# Minibinder variants against a bacterial putative pre-16S rRNA nuclease

Target sequence: MQILAFDFGTQYIGVAVGQTITKTSSPLIVINVAREGAEIWKTISNLIDEWKPDQLLVGKPLNMDGTTSDMMKKVDPFFQKLQKISNIPCELVDERLTSFEAKQLMQKDSKDDRIDDLAAKIFLDNWIEHYVNSN

Starting binder sequence: NIVEHDDGTVTVTITSTARRADGTFARAEQAMRVRKGDIRDYQIAEEKFLNALGRRVEAEDRRAAQ

Predicted complex (target, then binder):
């Protein structure tokens, strides 16, 4: 099954693509929200049309204690609109345990926008691993 | 395998496998022509190739389950 994963942020959205049969994923694109504004939805629709995913994932920004972070107030509208425009199953994915060490390394190396699509790849890889092990 | 060309492009041959439900492996191979050093176009083409292999195995497994 083909998957698109989104790491939502107010400045950037990281996108990764994966495949459960081959157990592979790759960072795909970083969307510049500040530059594109409302045009991000055309970009997202074009990605969906190009890749024809069976499942969409959105990173769930939780605090380390499992409580909802302030960023979740901005992720929810994004998630709802993604469901509406895609008509594809969408899931919020807990990022805390799967990318914790990798996010720390990314914060040390946060010099460009390519880090956000790598973050999406990391939680997508973990999701694929759990999916494959459960089936 | 990589073959360089005089026009600044390379041909890269990739091979991948996927496990079928019966435990056998499907294998696919594709040659791609990309500009030398254009890593992003290669990555996109590789992911499309991997998706095509995955879709093929899904279809094969559905037929075998009938």
């Amino acid at each position: 099954m083909q998957i698109l994963a989104f790491d939502f942020g107010t400045q950037y959205i990281g996108v990764a693509v994966g495949q459960t049969i081959t157990k592979t994923s790759s960072p795909l694109i970083v969307i510049n929200v500040a530059r594109e504004g409302a045009e991000i939805w055309k970009t997202i629709s074009n990605l969906i049309d190009e890749w024809k995913p069976d499942q969409l994932l959105v990173g769930k920004p939780l605090n380390m204690d499992g409580t909802t972070s302030d960023m979740m107030k901005k992720v929810d509208p994004f998630f709802q609109k993604l469901q509406k425009i895609s008509n594809i199953p969408c899931e919020l994915v807990d990022e805390r345990l799967t990318s914790f060490e990798a996010k720390q390394l990314m914060q040390k190396d946060s010099k460009d926008d390519r880090i956000d699509d790598l973050a999406a790849k990391i939680f997508l890889d973990n999701w694929i691993e759990h999916y494959v092990n459960s089936n | 395998n990589i073959v360089e060309h005089d026009d600044g492009t390379v041909t890269v041959t990739i091979t991948s496998t996927a496990r079928r439900a019966d435990g056998t492996f499907a294998r696919a191979e594709q040659a791609m022509r990309v500009r030398k050093g254009d890593i992003r176009d290669y990555q996109i083409a590789e992911e499309k190739f991997l998706n095509a292999l995955g879709r093929r195995v899904e279809a094969e497994d559905r037929r075998a389950a009938q």

All structures and binding changes described here are computed predictions, not laboratory measurements.

## 1. E47M+K48I+V57I

The complex with the binder bearing E47M+K48I+V57I is predicted to be looser than with the starting design. Originally, the binder's helix sets Glu47 against target Val17, Ser26 and Trp51, Lys48 against target Glu50 and Trp51, and Val57 against target Ile21. Losing the salt bridge to Glu50 may matter, but the variant has no reliable pose to show it.

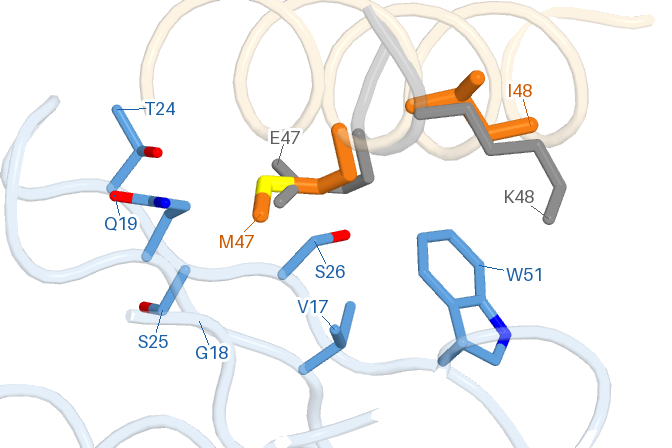
E47M and K48I, with old side chains gray, new ones orange, and target residues including Val17, Ser26 and Trp51 blue. Each close-up shows one of several predicted models, with close polar atoms joined by dashes; only those that persist from model to model count as bonds in the text.

## 2. I44R

With I44R installed, the binder is predicted to be inferior. Its Ile44 rests against target Trp51, while the arginine variant cannot be placed with confidence. In this background, a flexible, charged side chain apparently fails to make up for that compact hydrophobic contact.

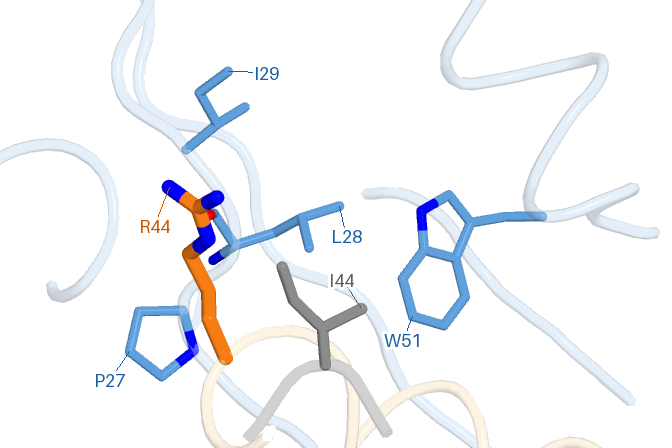
I44R overlaid on the earlier pose, beside target Leu28 and Trp51.

## 3. R40Y+N51Y+G54M

Modelled binding under R40Y+N51Y+G54M is impaired. Beforehand, binder Arg40 hydrogen-bonds to the backbone of target Leu28, Asn51 meets target Gln2 and Gln19, and Gly54 grazes target Gln19, Ile21 and Thr22. Added bulk near Gln19 could crowd the helix, though the new arrangement is uncertain.

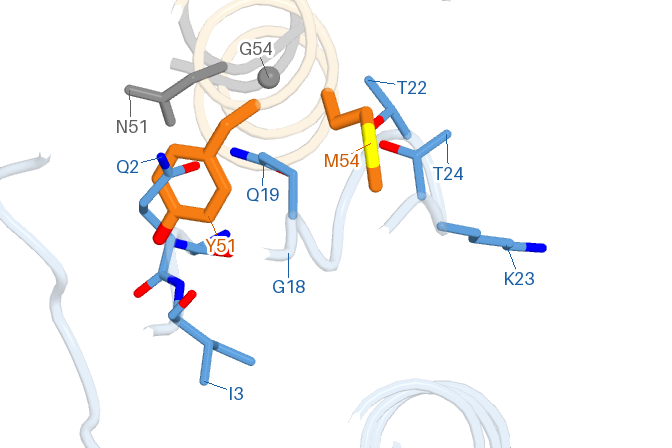
N51Y and G54M overlaid on the earlier pose, beside target Gln2, Gln19 and Thr22.

## 4. R40F+R55A

The binder is changed by R40F+R55A, and the predicted result is weaker binding. Neither new side chain can donate a hydrogen bond, as binder Arg40 and Arg55 do to the target backbone at Leu28 and Lys52, respectively. Alanine also forfeits a salt bridge with target Asp54. Either substitution could be responsible, and no dependable pose emerges.

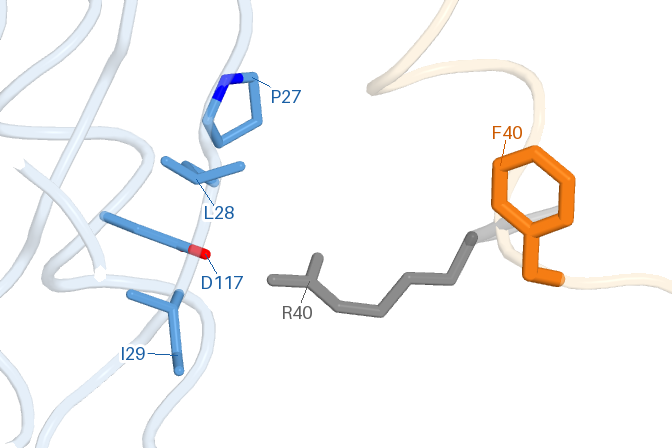
R40F overlaid on the earlier pose, beside target Pro27, Leu28 and Ile29.

## 5. V57Y

Consider V57Y: relative to the working design, expected affinity is lowered. Binder Val57 makes an aliphatic contact with Ile21 in a target loop. A large phenolic ring may fit there less well than compact valine, although its placement is unresolved.

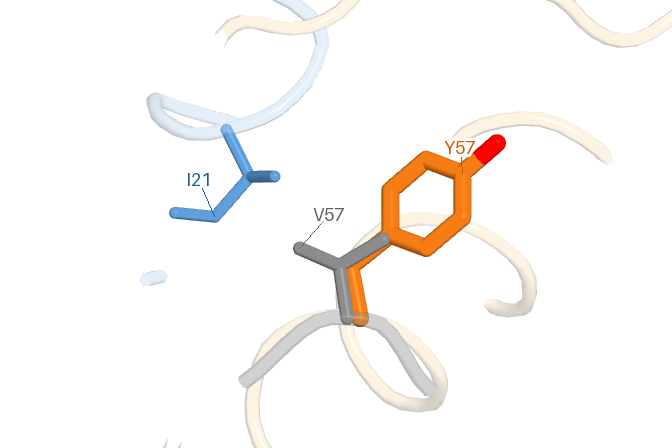
V57Y beside target Ile21.

## 6. R40W+E47Q+E58F

The R40W+E47Q+E58F variant is predicted to show weaker binding than the working design. It replaces binder Arg40 and Glu58, which hydrogen-bond to the target backbone at Leu28 and Met1, and neutralizes binder Glu47 beside target Trp51. Any relief of repulsion between Glu58 and target Asp54 seems insufficient, but the model is too uncertain to separate these effects.

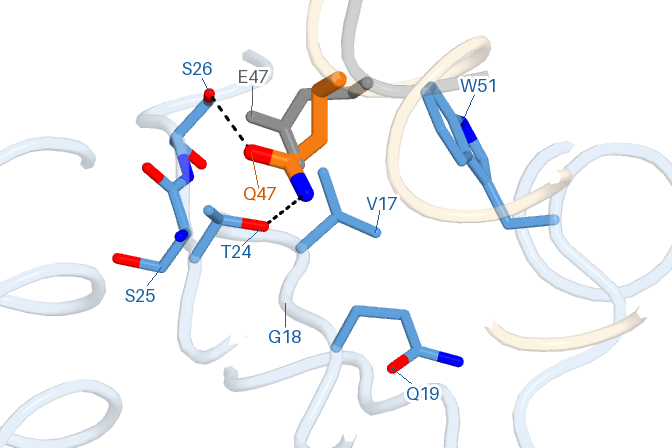
E47Q beside target Val17, Ser26 and Trp51.

## 7. Q43R

The complex bearing Q43R is expected to be about as tight as before. Binder Gln43 only brushes target Ser26, and arginine finds no steady partner, consistent with a peripheral position. Elsewhere, binder Asn51 gains a hydrogen bond to target Gln19 while Arg40 loses its bond to target Leu28. The starting sequence remains the working design.

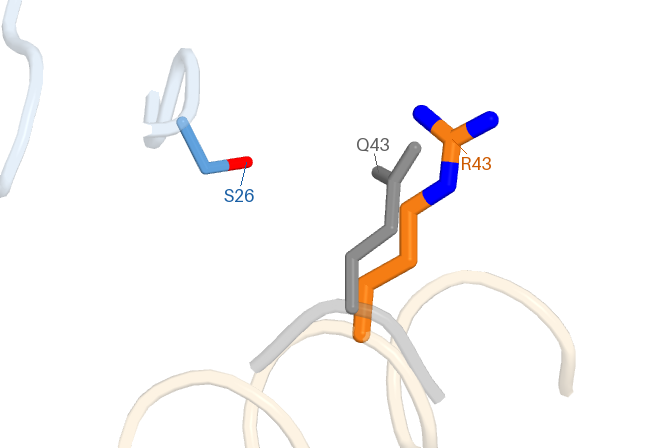
Q43R beside target Ser26.

## 8. E47M+G54A

With E47M+G54A installed, the binder is predicted to be far superior, and both substitutions carry forward. Binder Met47 keeps the contacts with target Val17, Ser26 and Trp51 and adds Gly18, Thr24 and Ser25. A flexible, nonpolar chain plausibly suits this patch better than a carboxylate, which is costly to bury.

Binder Ala54 settles against target Gln19 and Ile21, which glycine only skims. Binder Ile44 also reaches target Leu28, and Lys48 hydrogen-bonds to the backbone of target Glu50, while binder Asn51 and Leu53 lose their packing against target Gln19 and Thr22. Neither substitution is tested alone, and variant 1 shows that Met47 does not guarantee a gain.

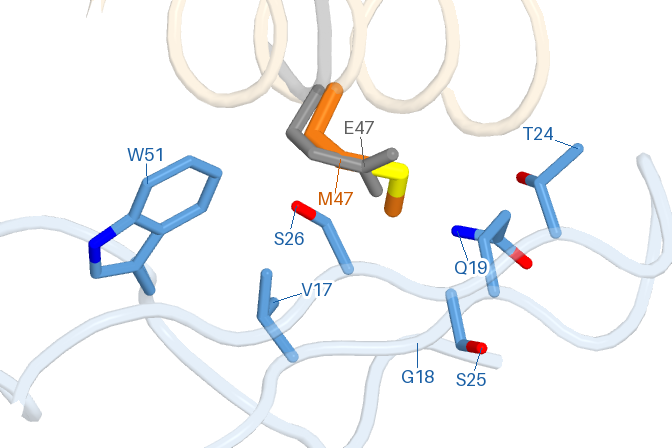
E47M beside target Val17, Gly18, Thr24, Ser25, Ser26 and Trp51.

## 9. Q43R+I44R+A54G

Computed binding under Q43R+I44R+A54G is improved, and all three enter the working design. Binder Arg44 stays against target Trp51, trading isoleucine's contact with target Leu28 for a salt bridge with Glu50. Binder Arg43 remains marginal, and with Gly54 restored, Asn51 and Leu53 recover their packing.

I44R alone is unfavorable in variant 2, so its value seems to depend on context, perhaps on Met47 anchoring the helix. The earlier gain evidently survives without Ala54.

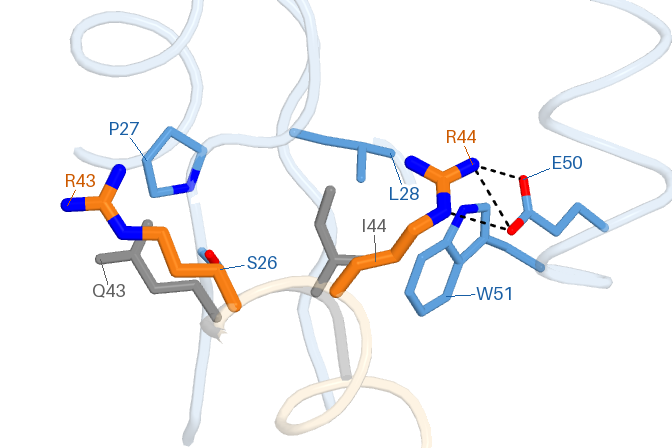
I44R and Q43R beside target Ser26, Pro27, Glu50 and Trp51.

## 10. G54R

The binder is changed by G54R, and a severe loss of predicted binding follows. Its Gly54 lies close to target Gln19, Ile21 and Thr22, and no convincing complex forms with arginine. The gap probably admits alanine, as in variant 8, but not a long, charged chain.

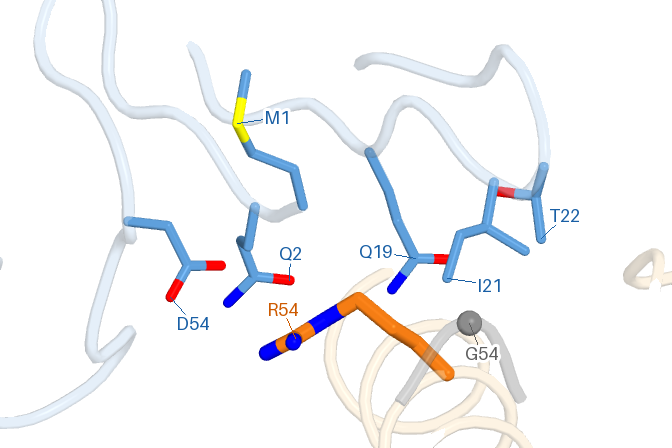
G54R beside target Gln19, Ile21 and Thr22.

## 11. K48G+L50P+E58K

Consider K48G+L50P+E58K: expected affinity is sharply lowered. In the working design, Lys48 engages target Glu50 and Trp51, Leu50 lies against target Thr22 and Thr24, and Glu58 bonds to the backbone of target Met1. Glycine and proline both destabilize helices, so the damage may extend beyond these contacts, though the bound geometry is unresolved.

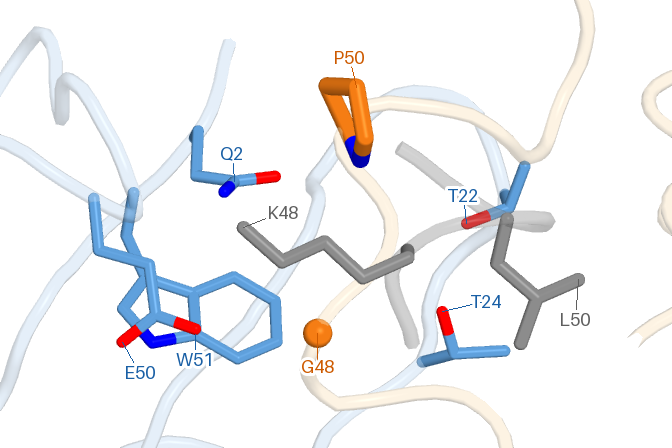
L50P and K48G overlaid on the earlier pose, beside target Thr22, Thr24, Glu50 and Trp51.

## 12. R44V+E58T

The R44V+E58T variant is expected to show much weaker binding. Binder Val44 still touches target Trp51 but cannot pair with Glu50. The shorter Thr58 loses the hydrogen bond to target Met1 and scarcely reaches target Ile21. Binder Lys48 also loses its bond to the backbone of target Glu50, and Arg55 its salt bridge with target Asp54, suggesting that these polar contacts support one another.

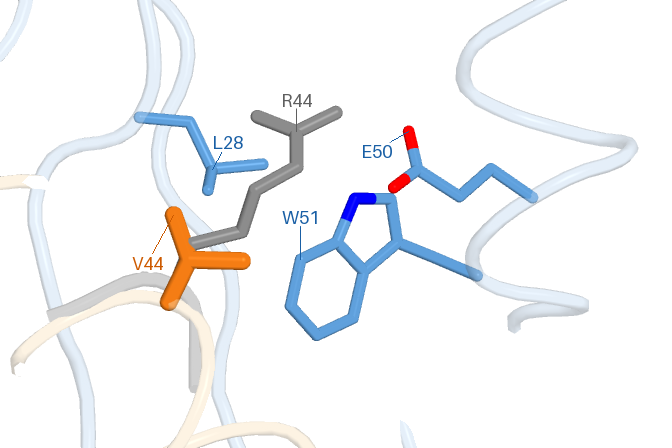
R44V beside target Leu28, Glu50 and Trp51.

## 13. R40T+L53A

The modelled complex bearing R40T+L53A is far looser. Binder Arg40 by now only grazes target Ile29, and threonine makes no lasting contact. Binder Ala53 hardly reaches target Thr22, which Leu50 also releases. New contacts from binder Ala18 to target Ile21 and from Arg55 to target Gln2 do not compensate. Uncovering Thr22 is a plausible cause, although R40T may contribute.

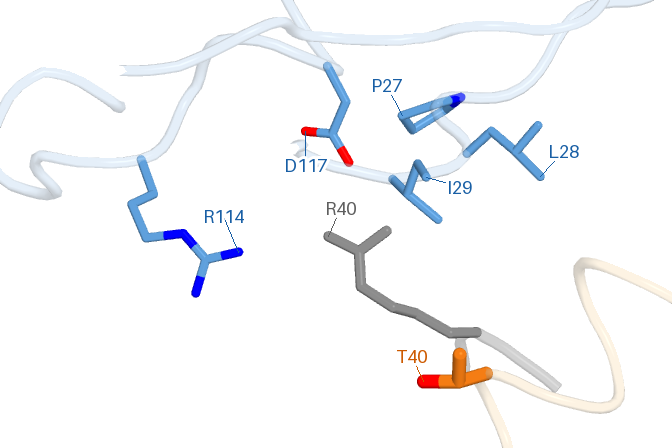
R40T beside target Ile29, Arg114 and Asp117.

## 14. A18V+L50A+G54A

With A18V+L50A+G54A installed, the binder is predicted to be markedly inferior and has no trustworthy pose. Shortening its Leu50 probably sacrifices packing against target Thr22 and Thr24. The other substitutions add bulk near target Ile21, from a binder strand and the helix. Since variant 8 accommodates Ala54, suspicion falls more on A18V, L50A or the combination.

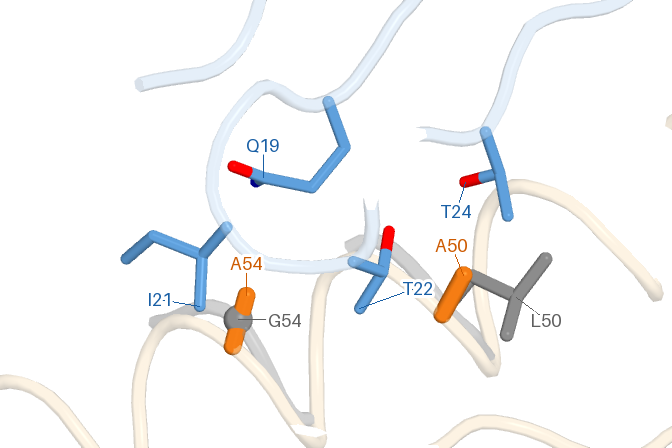
L50A and G54A beside target Gln19, Ile21, Thr22 and Thr24.

## 15. A18L+K48I+R55K

Modelled binding under A18L+K48I+R55K is greatly impaired. Binder Leu18 may crowd target Ile21 and Thr22, which alanine just brushes, and Ile48 cannot form lysine's salt bridge with target Glu50. Binder Lys55 keeps its charge but may not span target Asp54 and the Lys52 backbone as arginine does. Without a reliable structure, these remain inferences.

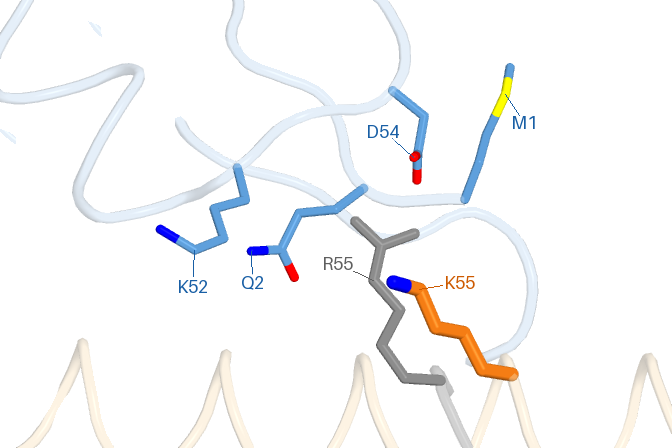
R55K beside target Lys52 and Asp54.

## 16. I14F

The binder is changed by I14F, and predicted binding is enhanced, so the substitution is kept. Neither isoleucine nor phenylalanine at this binder strand position steadily touches the target, so the contacts do not explain the gain. Better packing within the binder is one possibility.

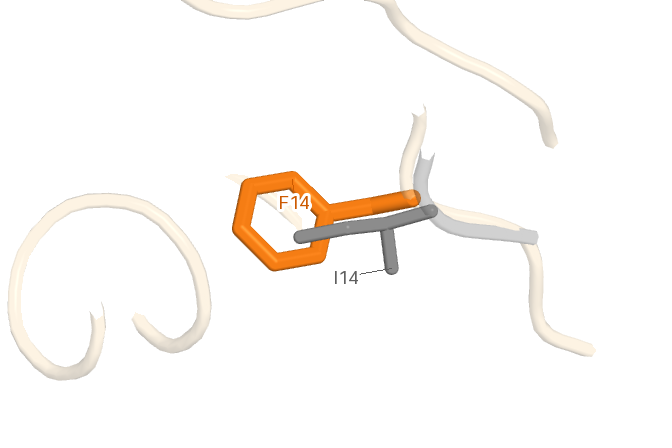
I14F, with no target residue close enough to be drawn.

## What the predictions favor

The best design is variant 16, which carries I14F+Q43R+I44R+E47M. Its interface is confidently modelled, and its predicted binding is far better than that of the starting design.

Final binder sequence: NIVEHDDGTVTVTFTSTARRADGTFARAEQAMRVRKGDIRDYRRAEMKFLNALGRRVEAEDRRAAQ

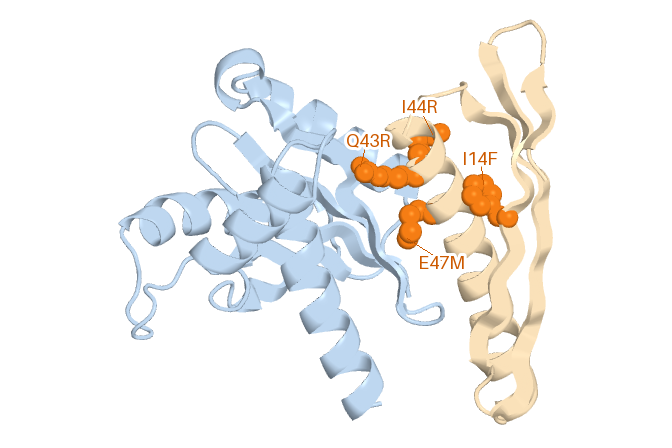
The final complex, with the target pale blue, the binder pale orange and side chains that differ from the start as orange spheres.

The predictions favor a helix with nonpolar side chains along its contact face. Binder Met47 lies between the target's strands and Trp51, Leu50 and Leu53 cover target Thr22, and compact Val57 meets target Ile21. Binder position 54 is best kept small.

Polar contacts border this packing. Binder Arg44 and Lys48 pair with target Glu50 while leaning on Trp51, and Asn51 sits against target Gln2 and Gln19. Binder Arg55 joins target Asp54 and the Lys52 backbone, and Glu58 reaches the backbone of target Met1 despite the nearby negative charge of Asp54. Away from the interface, phenylalanine is preferred over isoleucine at binder position 14.

The clearest things to avoid in the binder are arginine at 54 and tyrosine at 57, each tested alone, and Arg44 is favorable only in a design that also has Met47. Combined substitutions argue, less specifically, against trimming the leucines, removing the salt bridges, enlarging Ala18 or putting proline in the helix.